# Fitting a nanobody to an antibiotic biosynthesis monooxygenase

The target is an antibiotic biosynthesis monooxygenase from Spirosomataceae, or possibly one domain of it. Its site combines a helical surface with a neighbouring strand, offering both nonpolar side chains and backbone groups that can form hydrogen bonds.

Target sequence: MITLIATITAKKDAVEAVKAALLNLVKHTIEEPGNIQYVLHQEIENPNIFRFYEQFKDQAAFEYHGQQPYIKAMASNAHLMEKPTVLTFLDLV

Starting binder, a 125-residue nanobody: QVQLVESGGGLVQAGGSLRLSCAASGRTFSIKMMGWFRQAPGKEREFVAAILKSLGIRYYADSVKGRFTISRDNAKNTVYLQMNSLKPEDTAVYYCAANEENGWWWWLLGDADYWGQGTQVTVSS

Here is the predicted structure of the unmutated complex.
């Protein structure tokens, strides 16, 4: 099982546009056979920062996710981001 | 702080194979993702393949899926690109790239923290 936090940092003037794009990812990702969880959060004190809690069945399911058209289309939103997306992979302790 | 050195390019006939290598040196502990881009004459640099450090998760451009395989040797800080069933359209300068971040969407724009000098791959018909 693959578990991670994805952190997306929007430019301060692009928060609503980024939120809409990320919600579209939720809509499509939850339909993937290998997706277990894909939950979007927005920071309360820094609302330009979004965090996904993500779980996928295995490495192949996560690789499949990253190559979907709606994921590749996120490249067109790079100009709205303050910095690159950060992926933090987690183990259960 | 990180240097990338490619090797393994050359001239090959269509249908042939090549293996590219990229050795990383310097502060390599900060590198979370390595991969390959290519640039053909008169075209923009395009993404080919990438591999994440922590889990070896791999990504490929649609044009190379099933023909190219990216792999890595963590002990040597080296990434390989095995290129099989080569076509004349694969002719390009191949660049190694590395990021201190692992958000691979950013790579689709050709934006990496470190770049190698490039190695020429020429596929003759």
């Amino acid at each position: 099982m693959i578990t991670l936090i994805a952190t997306i940092t929007a430019k301060k003037d692009a928060v609503e546009a980024v939120k809409a794009a990320l919600l579209n990812l939720v809509k499509h990702t939850i339909e993937e056979p290998g997706n277990i969880q894909y939950v979007l959060h927005q920071e309360i004190e820094n609302p330009n920062i979004f965090r996904f809690y993500e779980q996928f069945k295995d490495q192949a399911a996560f690789e499949y996710h990253g190559q979907q058209p709606y994921i590749k289309a996120m490249a067109s939103n790079a100009h709205l981001m303050e910095k690159p997306t950060v992926l933090t992979f987690l183990d259960l302790v | 702080q990180v240097q990338l050195v490619e090797s393994g390019g050359g001239l090959v006939q269509a249908g042939g194979s090549l293996r590219l290598s990229c050795a990383a040196s310097g502060r390599t502990f900060s590198i979370k993702m390595m991969g390959w881009f290519r640039q053909a004459p008169g075209k923009e640099r395009e993404f080919v393949a990438a591999i994440l450090k922590s889990l070896g998760i791999r990504y490929y451009a649609d044009s190379v899926k099933g023909r190219f395989t990216i792999s890595r040797d963590n002990a040597k800080n080296t990434v390989y690109l095995q290129m099989n069933s080569l076509k004349p359209e694969d002719t390009a300068v191949y660049y190694c790239a590395a990021n201190e971040e692992n958000g691979w969407w950013w790579w689709l724009l050709g934006d990496a923290d470190y770049w190698g000098q490039g190695t020429q791959v020429t596929v003759s018909s």

Numbering is sequential along each chain and follows no antibody scheme. At the start, the binder's CDR2 loop lies against target Q59, F62, E63, G66 and F89, while its tryptophan-rich CDR3 reaches from target G66, I71 and K72 across to target P84, T85 and L87. All structures and binding effects here, however plausible, are computed rather than measured.

## 1. I57Y

Binder I57, in CDR2, sits among target Q59, F62, E63 and F89. With tyrosine in its place, computed binding goes down, and the starting design is kept. Y57 reaches target I2 but loses E63, which suggests that a compact, branched side chain fits this spot better than a long ring.

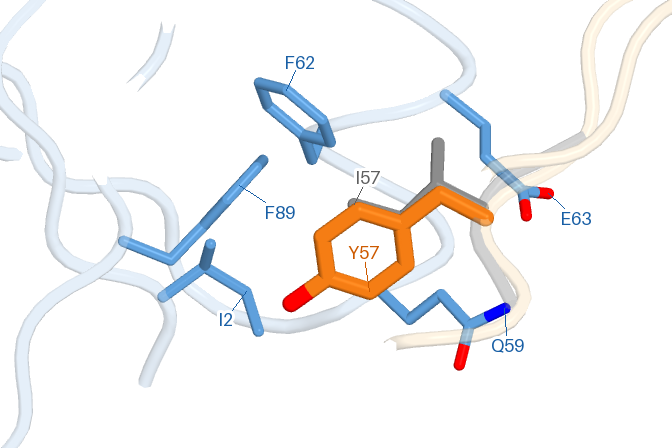
I57Y, with the old side chain in gray, the new one in orange and target I2, Q59, F62, E63 and F89 in blue. Only one of the repeated predictions is pictured each time, with dashes for its possible hydrogen bonds; some don't hold up in repeat predictions, and the text doesn't count them.

## 2. I57T+N102H

Threonine replaces the same isoleucine, and histidine replaces CDR3's N102, which touches target L87 and hydrogen-bonds to its backbone. By the model, this design is less likely to bind than the starting one. It has no reliable placement on the target, so neither new contacts nor a responsible mutation can be identified.

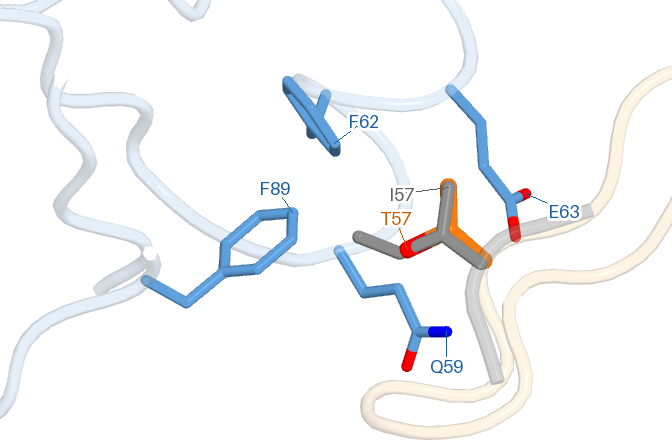
I57T beside target Q59, F62, E63 and F89.

## 3. N102D+W105R

Two charges enter CDR3: aspartate for N102, next to target L87, and arginine for W105, which rests on target M74. Computed binding goes down sharply, and the pair is dropped. The modelled complex is too uncertain to read. Placing charges against nonpolar side chains may be costly, but the two effects cannot be separated.

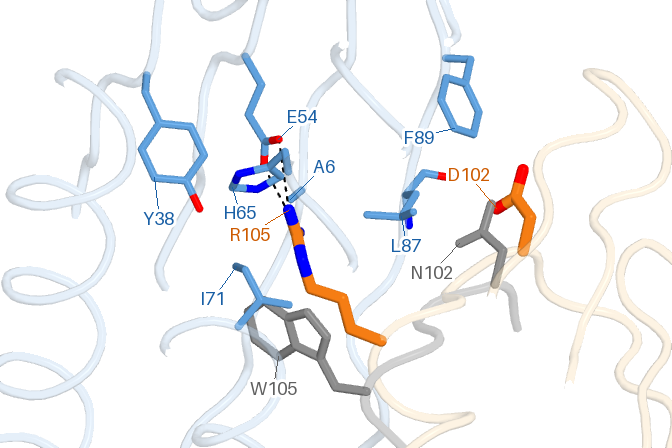
N102D+W105R with target residues including H65, I71, L87 and F89.

## 4. G103T

In CDR3, G103 forms a backbone-to-backbone hydrogen bond with target T85. Threonine makes the nanobody more likely to bind, by the model, and this becomes the best design so far.

T103 gives up that bond and leans on target P84, which binder E101 leaves. Binder N102 now uses its own backbone to bond with that of target L87. Threonine is less flexible than glycine and may hold the loop in a shape suited to this pairing.

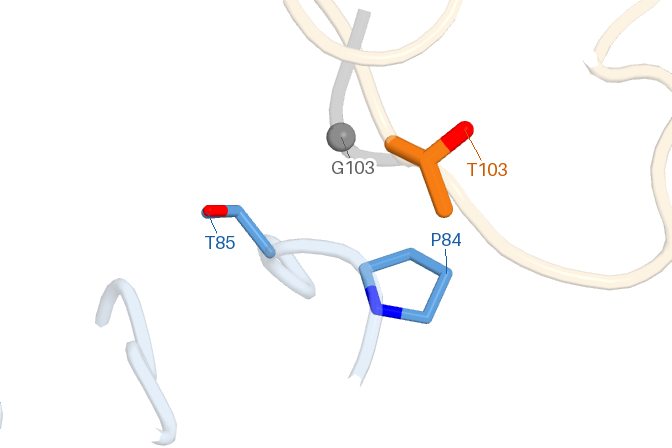
G103T next to target P84 and T85.

## 5. W106R

The CDR3 residue W106 spreads across target A78, M81, K83 and P84. Exchanging it for arginine sends computed binding far down, so tryptophan stays. No dependable binding arrangement emerges. A flexible, charged side chain is probably a poor substitute for a ring on this largely nonpolar patch.

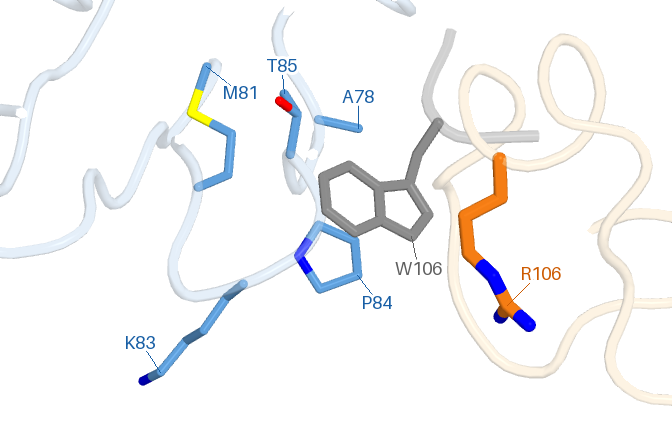
W106R among target A78, M81, K83, P84 and T85.

## 6. T103K+W106R

The same arginine is now combined with lysine in place of binder T103, which touches target P84. The model finds this design far less likely to bind than the best design so far, and its position on the target is again uncertain. W106R alone suffices for a large loss; lysine does not rescue it, and its own effect is unknown.

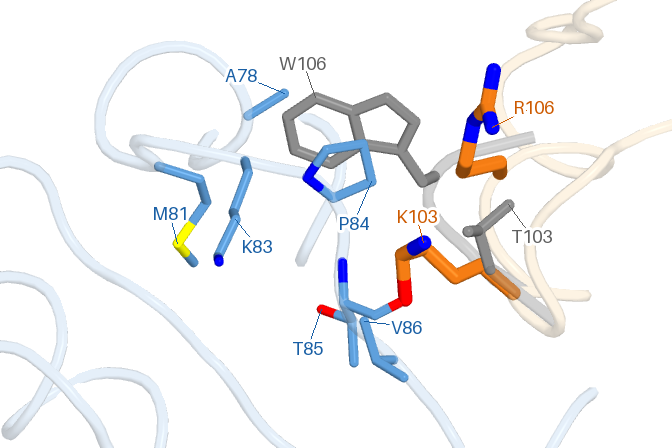
T103K+W106R near target A78, M81 and K83 through V86.

## 7. W107E

Glutamate replaces W107, a CDR3 residue without a consistent partner on the target. Computed binding goes up, and the mutation is carried forward with G103T.

E107 has no consistent partner here either, but its neighbours rearrange. Binder T103 trades target P84 for a hydrogen bond to the backbone of target T85, while binder N102 and W104 gain target F89 and F62, respectively. Binder W104 loses a bond to target G66, and W105 leaves target T85. The benefit seems indirect, perhaps because the loop settles differently without the bulky ring.

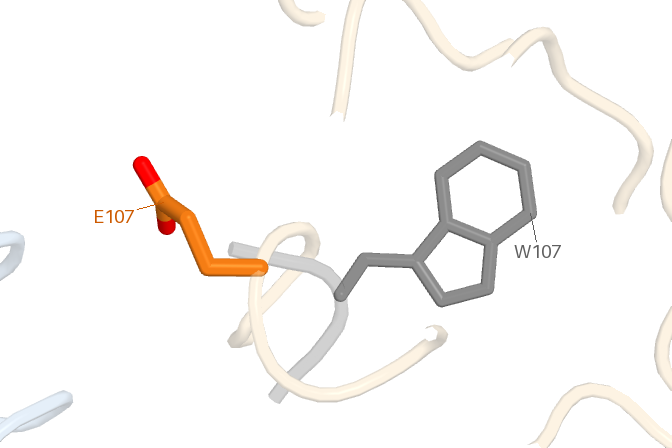
W107E, with no target residue near enough to be drawn.

## 8. D111A

Further along CDR3, D111 makes no lasting contact with the target. The alanine version is more likely to bind, by the model, and becomes the best design so far. A111 meets target P84, and binder W105 gains a hydrogen bond to the backbone of target G66. A methyl group plausibly approaches the proline ring more easily than a water-loving carboxylate does.

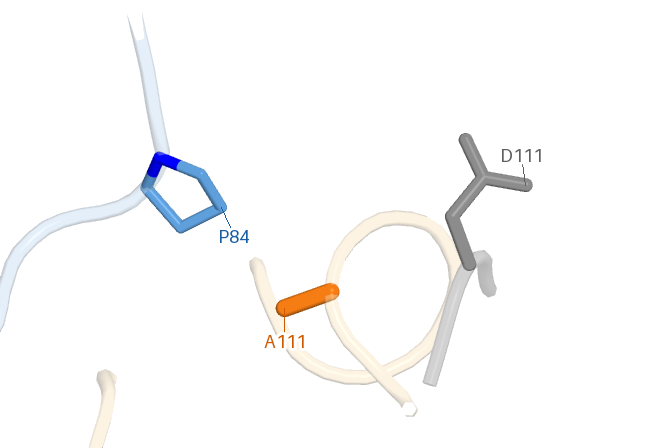
D111A beside target P84, with the old binder superimposed on the new pose.

## 9. K53R

In CDR2, K53 does not steadily engage the target. Arginine leaves computed binding about the same and is not adopted. R53 finds no regular partner either, so the form of this positive charge appears to matter little.

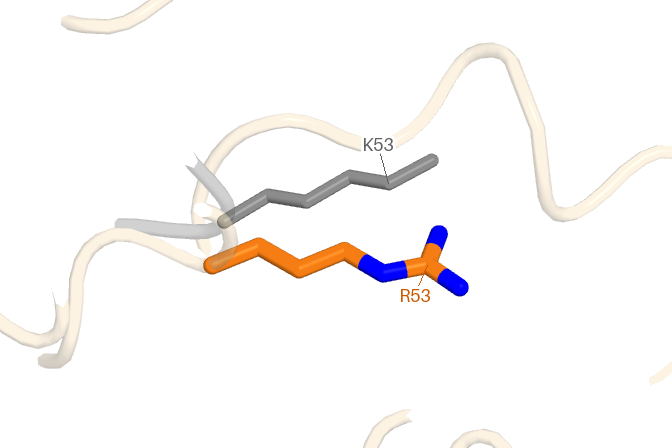
K53R, with no target residue close enough to show.

## 10. S54V+W106F

Binder S54, in CDR2, has no persistent target contact, while W106 by now lies on target I71 and A75. With valine and phenylalanine in their places, computed binding goes up, and both are kept.

V54 takes over contact with target F89 from binder L55. F106 keeps both helical partners and adds target M74, and binder Y59 gains target E63 and G66. Better nonpolar packing is a reasonable explanation, though neither mutation can be credited alone.

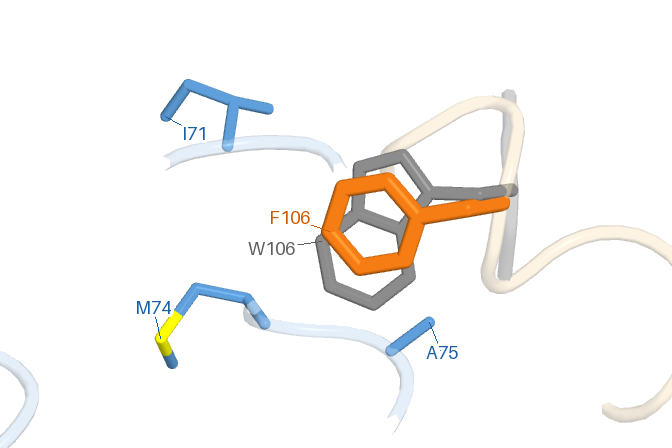
W106F against target I71, M74 and A75.

## 11. L55I

The backbone of CDR2's L55 hydrogen-bonds to target Q59. By the model, the isoleucine design is about as likely to bind, so leucine remains. I55 touches target F89 as binder V54 loses it, and the bond from position 55 is gone. This looks like an exchange of contacts without net benefit.

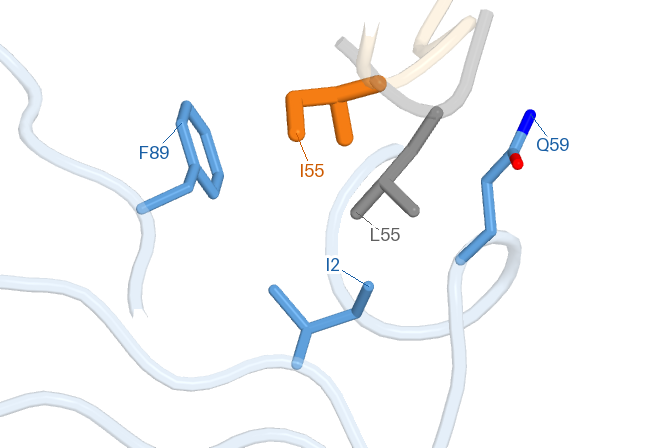
L55I near target I2, Q59 and F89.

## 12. Y59K

Binder Y59, in CDR2, lies along target E63, G66 and Q67. Lysine brings computed binding down and is discarded. K59 retains only target Q67, and hydrogen bonds vanish from binder G56, R58 and W105 to target Q59, E63 and G66, respectively. The ring may therefore help seat both loops against the helix.

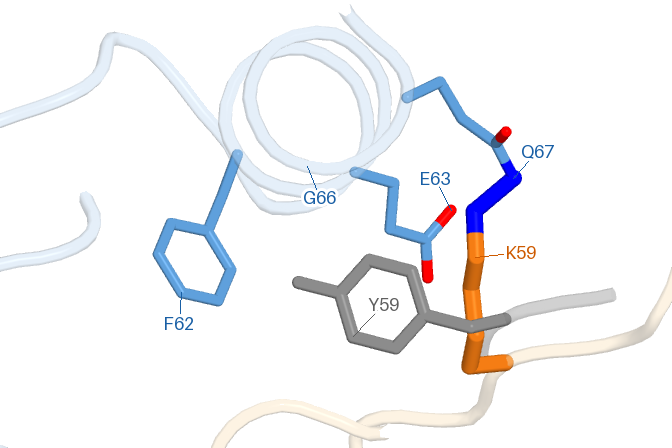
Y59K alongside target F62, E63, G66 and Q67.

## 13. F106E

Binder F106 covers target I71, M74 and A75. With glutamate there, the nanobody is less likely to bind, by the model, and phenylalanine is retained. E106 leaves all three and touches target K72 without forming a salt bridge. Together with W106R, this suggests that the position suits an aromatic ring better than a charge of either sign.

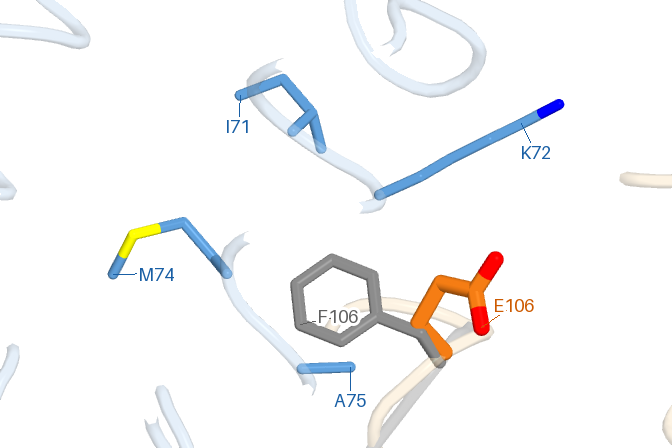
F106E with target I71, K72, M74 and A75.

## 14. W105Y

Binder W105 now rests on target K72 and bonds to the backbone of target G66. Computed binding is essentially unchanged by tyrosine, and the best design so far stands. Y105 preserves the hydrogen bond and lies against target G66 instead of K72. Either ring apparently serves, perhaps because both can donate that bond.

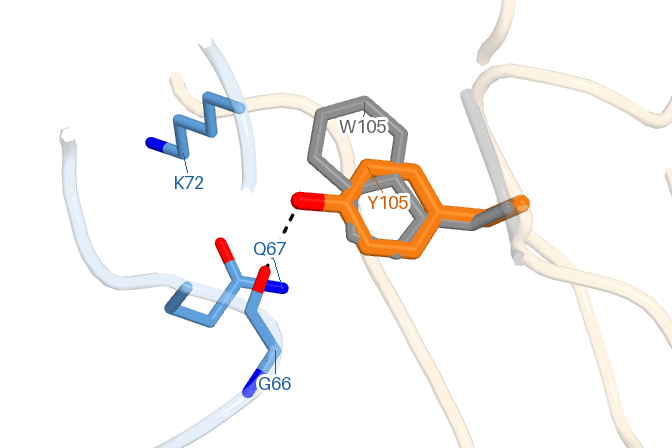
W105Y near target G66, Q67 and K72.

## 15. N102H

Binder N102 pairs backbones with target L87 and touches both L87 and F89. Histidine, introduced alone this time, makes binding less likely by the model and is not kept. H102 has the same contacts, so they do not explain the loss.

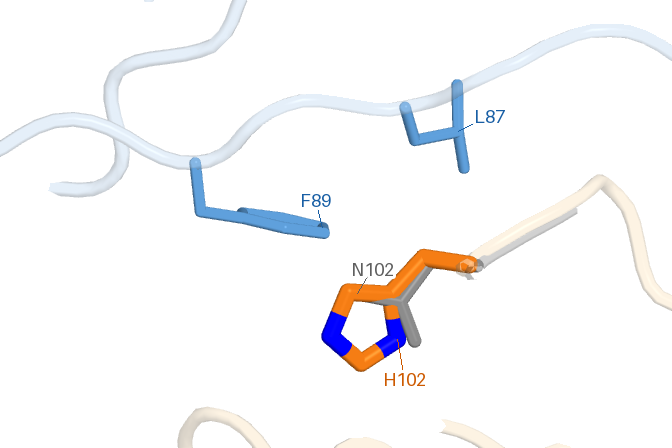
N102H beside target L87 and F89.

## 16. V54Q

Glutamine replaces binder V54, which touches target F89. Computed binding holds roughly level, and valine stays. Q54 has no stable contact, but binder L55 returns to target F89, which may compensate.

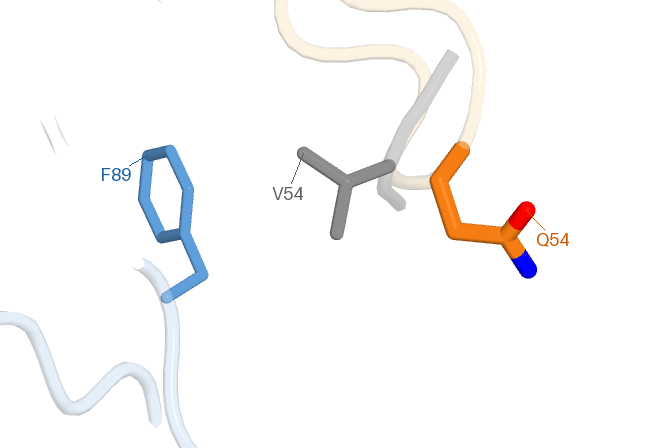
V54Q next to target F89.

## What the target asks of a binder

The best design overall carries S54V+G103T+W106F+W107E+D111A. By the model, it is far more likely to bind than the starting nanobody, and its interface is predicted with confidence.

Final sequence: QVQLVESGGGLVQAGGSLRLSCAASGRTFSIKMMGWFRQAPGKEREFVAAILKVLGIRYYADSVKGRFTISRDNAKNTVYLQMNSLKPEDTAVYYCAANEENTWWFELLGAADYWGQGTQVTVSS

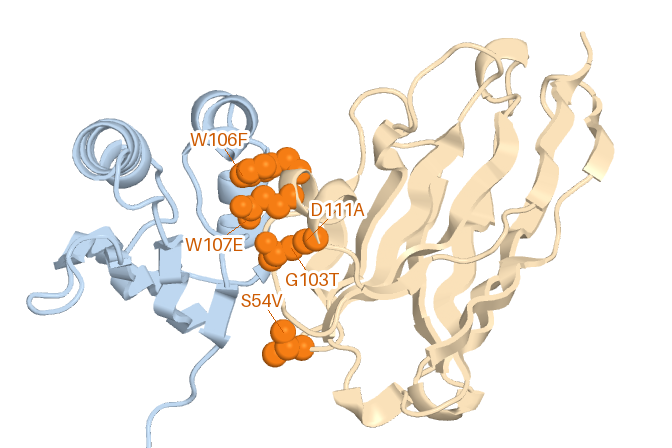
The whole final complex, with the target in pale blue, the binder in pale orange and side chains that differ from the start as orange spheres.

Along the target's helices, the predictions favor isoleucine at binder position 57, tyrosine at 59, a hydrogen-bonding aromatic at 105 and a nonpolar ring at 106. Binder W104 bridges helix and strand, and binder D62 forms a salt bridge with target K72, though neither is tested by mutation.

Along the strand, they favor binder N102 and T103, bonded to the backbones of target L87 and T85, and a small nonpolar residue at binder 111 beside target P84. Glutamate is preferred to tryptophan at binder 107; in the final complex it touches target P84 and hydrogen-bonds to T85.

Binder positions 53 to 55 tolerate the substitutions tried, with target F89 remaining covered. The changes to avoid, by the model, are a charge at binder 106, lysine at 59, tyrosine at 57 and histidine at 102, along with the pair N102D+W105R.